Q: A tryptophan on one of the target's strands marks this site. The target is an archaeal fumarylacetoacetase-like C-terminal domain-containing protein: MSLSWAVFRNYEGHAKEILGDVTDYPRFFLMPPSAIIEADSTGKNDVKLLAPDEHIDFEVEMVIRLGQDLLPEKMCVGIDTTNRTRQTLAKKEGWPWLEGKGFKGSGVLGTWTNWDSRPVEIGLIQNGQIKQQDSTKKMVHSVEKLLFHLKNWYDITPGDYLWTGTPEGVGPMKLGDSIECWMNNEDGEKISSLFATCV

The starting nanobody, numbered sequentially along its chain, is: EVQLVESGGGVVQPGGSLRLSCAASGFTFSLYVMYWYRQAAGIERELIASIFPGVATNYVDSVKGRFTISRDNSENTMYLQMNSLRAEDTGLYYCATNLGRKKRANFVWGQGTLVTVSS

Co-folded model of the target and the binder:
């Protein structure tokens, strides 16, 4: 079973928009394997809004799958779907974030492509309007640094996922929303796609 | 060079029908979400429909049941079948797609085709 290791506050713009700061070194939370859903071959992978009357945000991220050598093997665009109502309460009370981050279908993956270590651009369109778009070169902690810290404290395994953080521009989703996410390489080619309806 | 070219606009009476086309070139059409927008005089462009690379579609409430978006990936063409047209459907209709370019406007737009619904 593949665990998801997710770093929080890895983009300065996102940290500022949530009135926080980036971290001095990588800090992680988990999403259980049961939270992760894979796209079909076309990139279709719907977001399931389990409590649609609560504030549930999109967060576009680069997601990495680890190979046999515990180095990046594949990457894709994904949505770290976040129940912000529950996360905000958990932050206030000092509770674990599992209700806000690890619910059924919260980790929505796009199509996989080979990892090549160069920066990529990720973005998200909601109902025809661009909401997030940025380069992974703006990550505060590099993939190499994330993996260094993971290997030093945790027992990661081949096939585990690394969720590398979200850029500025998160926002709420509602039933019926049309979501498109993309990942482009430095040459401007789309190399990962994710198409979702919020259901 | 990426191009989107709309056609099929015209003058029609209320209750009438039109079919718009969007011919695409310069990118792999079958891999992209395609959008129809419309712009009435004095109003910003508004999304009216979208279609995923498969067959999944999305519509704004004001056109549901009256408009049908479709695509033919072998002809690199998207369509909008507009039925039961109303005066408020009058406007300039654009097709668009998101190529995801960071340094340029992310959407590529056609020049638009005019639809006029008048008695």

What is the evidence?

A: Structures and outcomes alike are computed, with nothing measured. Each step modifies the best design so far, called the reference, and is judged against it.

Q: Does binding rise with tyrosine in place of Ser50, which grazes target Ser178, and valine in place of Leu99, whose backbone hydrogen-bonds to target Asn184?

A: No, predicted binding falls. No reliable pose emerges, though tyrosine may be too bulky here.

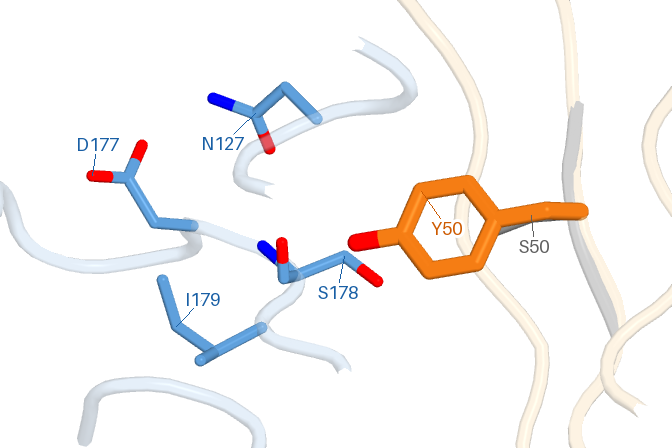
Tyrosine (orange) in place of Ser50 (gray), overlaid on the reference pose near target Ser178 (blue). These views use one predicted model apiece and draw its polar contacts as dashes; the description keeps to bonds found in a majority of the models.

Q: Take threonine in place of Leu99 and histidine in place of Phe107, which rests against target Ile125 and Ile130. This binds better: agree or disagree?

A: Disagree; it is predicted to bind worse. Its placement is uncertain, but the isoleucines may disfavor a polar ring.

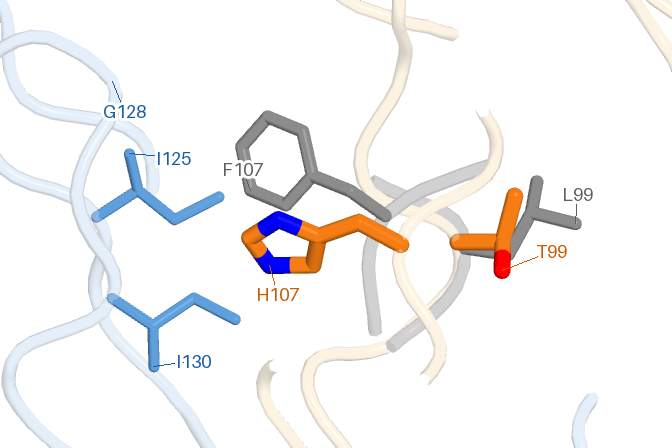
His107 and Thr99 overlaid on the reference pose, with target Ile125 and Ile130.

Q: Nanobody Asn98 contacts target Ile125 and Trp182; Lys102 brushes target Glu121 and Gln133. How does tyrosine in place of Asn98, with arginine in place of Lys102, compare?

A: Its predicted affinity falls short, with no dependable pose. Tyrosine might crowd the tryptophan.

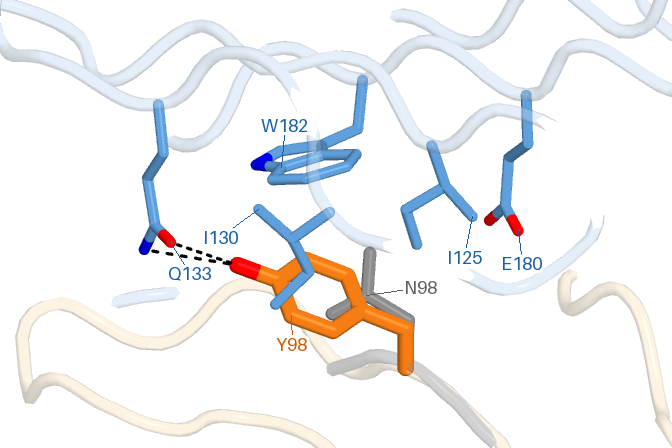
Tyrosine in place of Asn98, with target Ile125 and Trp182.

Q: Alanine in place of Gly100, whose backbone hydrogen-bonds to target Asn184, plus tyrosine in place of Phe107 would impair recognition. True?

A: True, as modelled. The contacts are unresolved; either the added methyl or the hydroxyl could fit poorly.

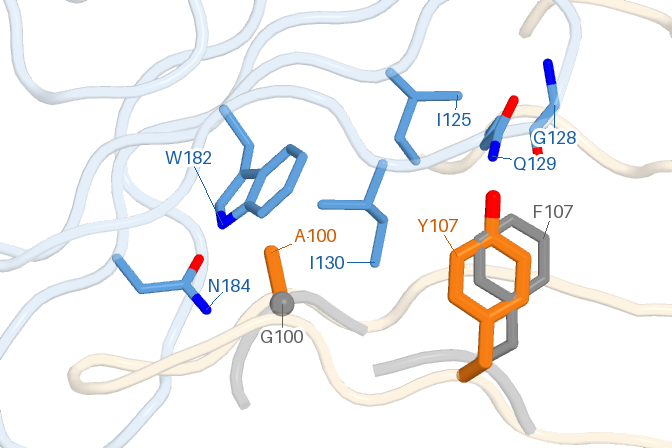
Ala100 and Tyr107 overlaid on the reference pose, with target Ile130 and Asn184.

Q: Does binding rise with glycine in place of both Val55, which has no lasting contact, and Arg101, which lies against target Gly188?

A: Yes, predicted binding rises, and this becomes the reference. Gly55 stays clear, Gly101 skims target Glu121, Gln133 and Asn184, and nanobody Tyr37 gains packing against target Gly128. Flexibility may help the loops settle, but neither substitution is isolated.

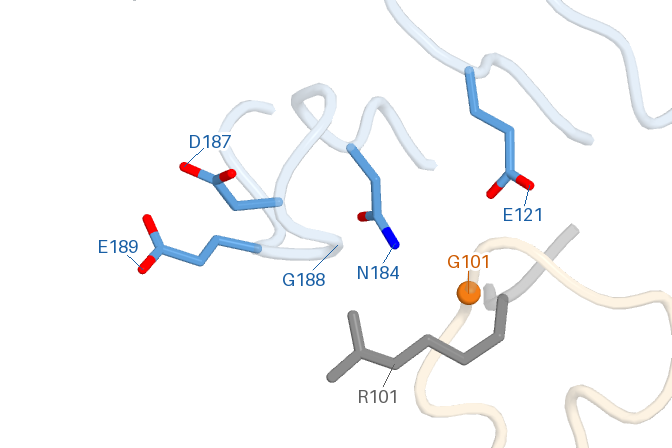
Glycine in place of Arg101, with target Asn184 and Gly188.

Q: Nanobody Phe52 covers target Lys44, Phe195 and Ala196. Valine in place of Phe52, with arginine in place of Gly101, binds better. Agree?

A: Disagree; predicted binding is far worse, without a trustworthy pose. Valine probably cannot span that patch.

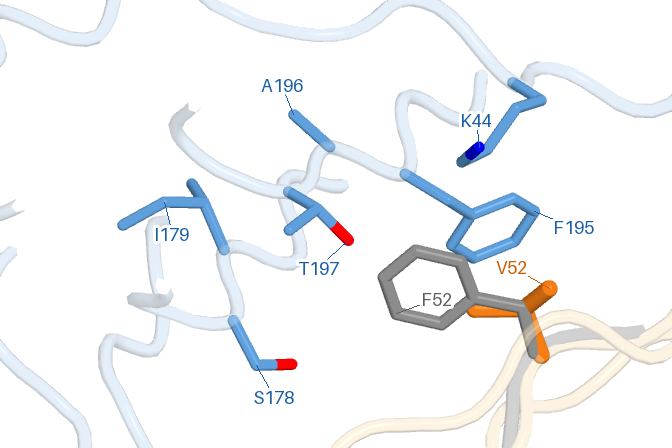
Val52 overlaid on the reference pose, with target Lys44 and Phe195.

Q: How does the variant compare with tryptophan in place of Tyr32, which leans on target Lys190, and histidine in place of Gly101?

A: It falls far short in predicted affinity. There are no reliable contacts to explain why.

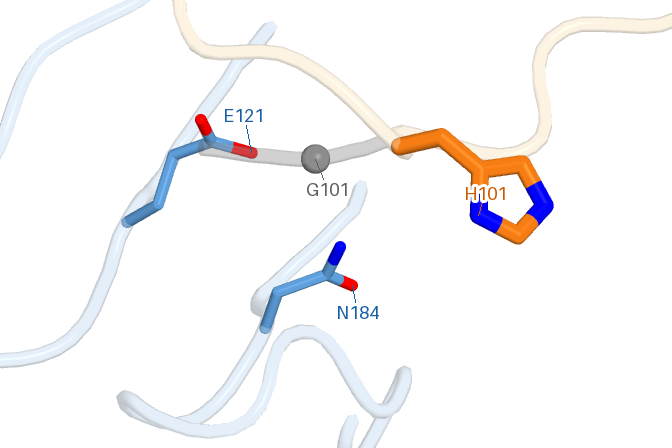
His101 overlaid on the reference pose, with target Glu121 and Asn184.

Q: Asparagine in place of Pro53, which meets target Phe195, plus glutamate in place of Phe107 would impair recognition. True?

A: True, the predicted loss is large. The pose is unsettled, but both substitutions plausibly set polar groups against hydrophobic surfaces.

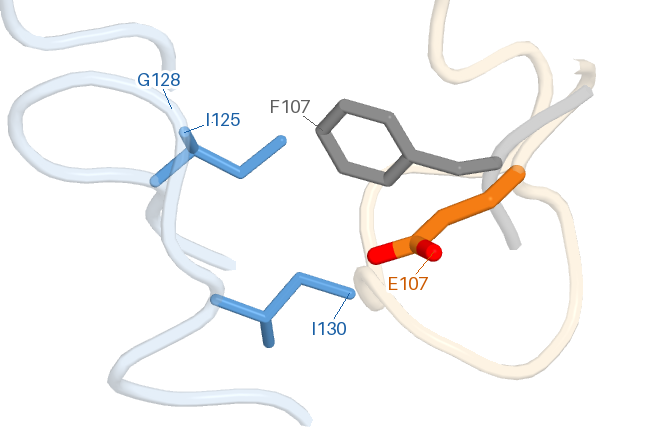
Glu107 overlaid on the reference pose, with target Ile125 and Ile130.

Q: Does binding rise with serine in place of Pro53 and arginine in place of Gly101?

A: No, predicted binding falls sharply, leaving no clear pose. Losing proline may loosen CDR2, though arginine could contribute.

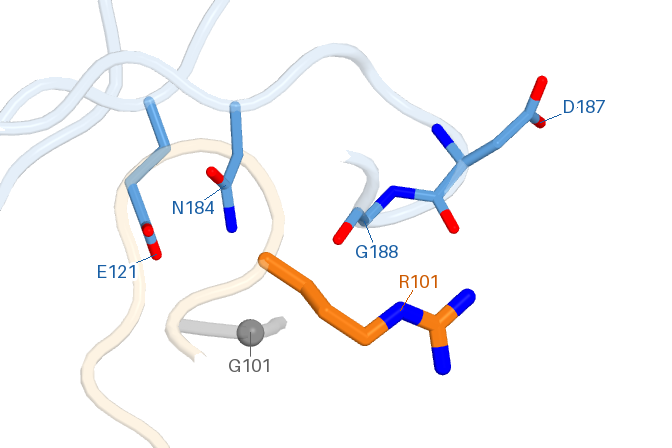
Arg101 overlaid on the reference pose, with target Asp187 and Gly188.

Q: Alanine in place of Thr57, which lacks a steady contact, plus histidine in place of Gly101 makes a better binder. Agree?

A: Agree, it is predicted to bind better, and both carry forward. Ala57 stays clear and His101 rests on target Gly188, while nanobody Tyr37 and Lys102 lose packing against target Gly128 and Asp187, respectively. These contacts do not readily explain the gain.

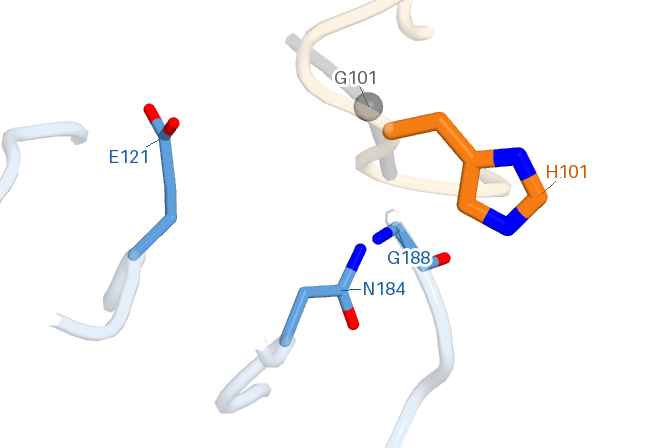
Histidine in place of Gly101, with target Gly188.

Q: How does tyrosine in place of Ser50, with serine in place of Pro53, compare?

A: Predicted affinity is far below the reference, and placement is doubtful. Both substitutions appear in earlier losing pairs, so either could be responsible.

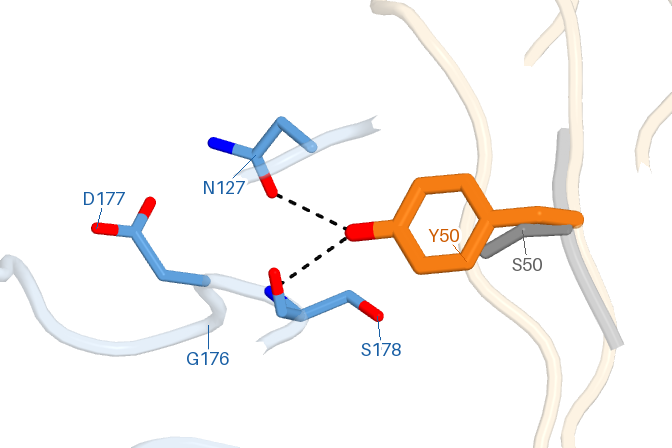
Tyrosine in place of Ser50, with target Asn127 and Ser178.

Q: Tyrosine in place of Pro53 and phenylalanine in place of Leu99 would impair recognition. True?

A: True, modelled recognition suffers greatly. With no firm pose, crowding by the rings is only a guess.

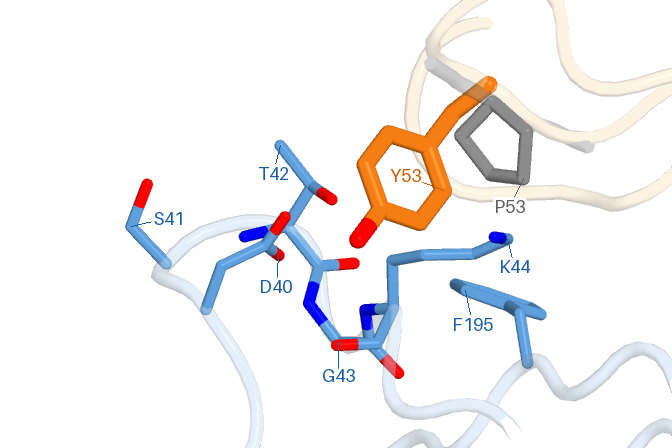
Tyr53 overlaid on the reference pose, with target Lys44 and Phe195.

Q: Does binding rise with aspartate in place of Tyr32 and tyrosine in place of Gly100?

A: No, predicted binding falls steeply. Asp32 forms a salt bridge with target Lys190, Tyr100 meets target Trp182 and Asn184, and nanobody Lys103 and Ala105 gain packing. However, Asn98 leaves target Trp182 and Leu99 loses its backbone bond, suggesting a costly shift of CDR3.

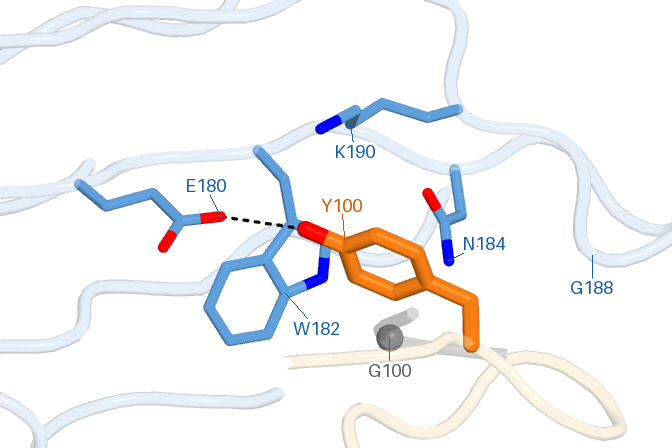
Tyrosine in place of Gly100, with target Trp182 and Asn184.

Q: Nanobody Asn106 touches target Ile130 and hydrogen-bonds to target Gln133. Serine in place of Asn106, with glutamine in place of Phe107, binds better. Agree?

A: Disagree; it is expected to bind worse. Ser106 disengages, and Gln107 trades isoleucine packing for a hydrogen bond to the backbone of target Gly128, probably a poor exchange. Nanobody Asn98 and Leu99 lose the same contacts as in the previous step.

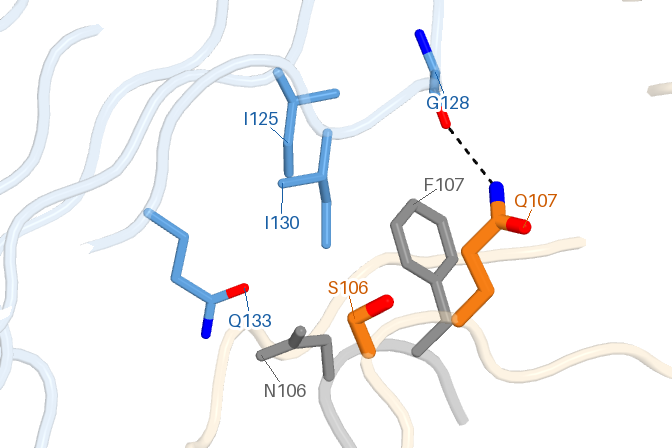
Substitutions Ser106 and Gln107, with target Gly128, Ile130 and Gln133.

Q: How does tyrosine in place of Pro53, with valine in place of Gly100, compare?

A: It falls far short in predicted affinity and cannot be placed reliably. Proline and glycine may both support their loops' shapes.

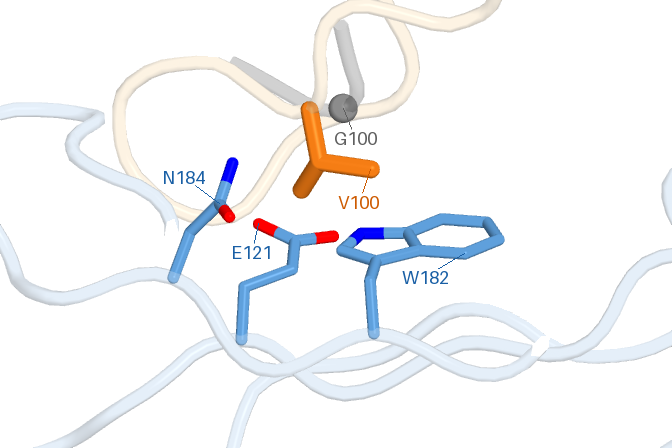
Val100 overlaid on the reference pose, with target Trp182 and Asn184.

Q: Nanobody Tyr35 touches target Gly128 and hydrogen-bonds to target Glu180; Lys103 has no stable partner. Methionine in place of Tyr35 and asparagine in place of Lys103 would impair recognition. True?

A: True, the predicted impairment is severe. The pose is uncertain, but losing tyrosine's hydroxyl is a plausible cause.

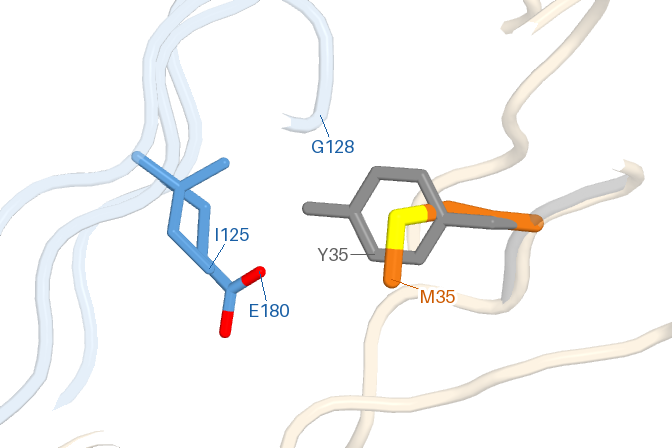
Met35 overlaid on the reference pose, with target Gly128 and Glu180.

Q: Does binding rise with leucine in place of Asn98, beside target Ile125 and Trp182, and glycine in place of His101, beside target Gly188?

A: Yes, predicted binding rises greatly, and both are kept. Leu98 contacts target Ile125, Trp182 and now Ile130, while Gly101 only grazes target Gly188. Nanobody Asn58, Arg104 and the Ala105 backbone gain hydrogen bonds to target Ser178, Gln133 and Glu121, respectively; those to target Thr197 and Asn184 disappear. Leucine probably suits this hydrophobic patch better than polar asparagine or bulky tyrosine, though its effect is not isolated.

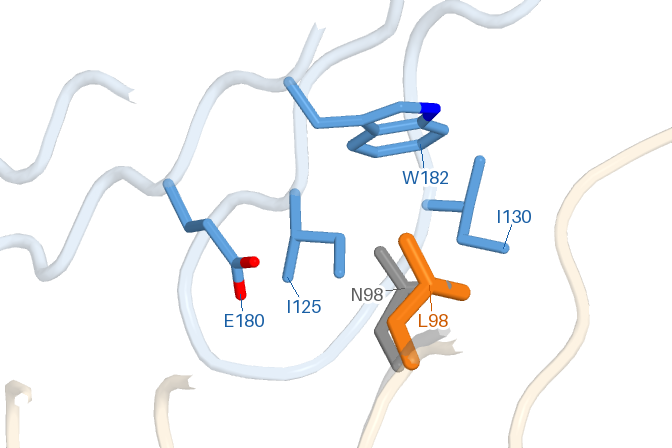
Leucine in place of Asn98, with target Ile125, Ile130 and Trp182.

Q: Which design is best overall?

A: That last one, with a confidently modelled interface and far better predicted binding than the start. It carries Gly55, Ala57, Leu98 and Gly101: EVQLVESGGGVVQPGGSLRLSCAASGFTFSLYVMYWYRQAAGIERELIASIFPGGAANYVDSVKGRFTISRDNSENTMYLQMNSLRAEDTGLYYCATLLGGKKRANFVWGQGTLVTVSS

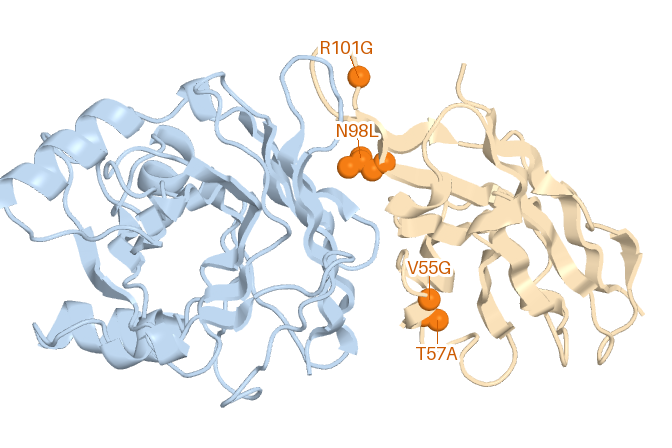
The final complex, with the target pale blue, the nanobody pale orange and side chains differing from the start as orange spheres.

Q: What does this target want from a binder?

A: The predictions favor hydrophobic side chains on two patches: nanobody Leu98 and Phe107 on the target's Ile125, Ile130 and Trp182 surface, and nanobody Val33, Phe52 and Pro53 around target Phe195. Tyrosines complete the fit, with Tyr32 against target Lys190, and Tyr35 and Tyr37 hydrogen-bonding to target Glu180 and Gly128.

They also favor keeping nanobody Ser50 and Gly100 small, retaining Pro53, and avoiding polar groups at 107 or a large ring at 98. Because every step pairs two substitutions, these preferences remain inferences.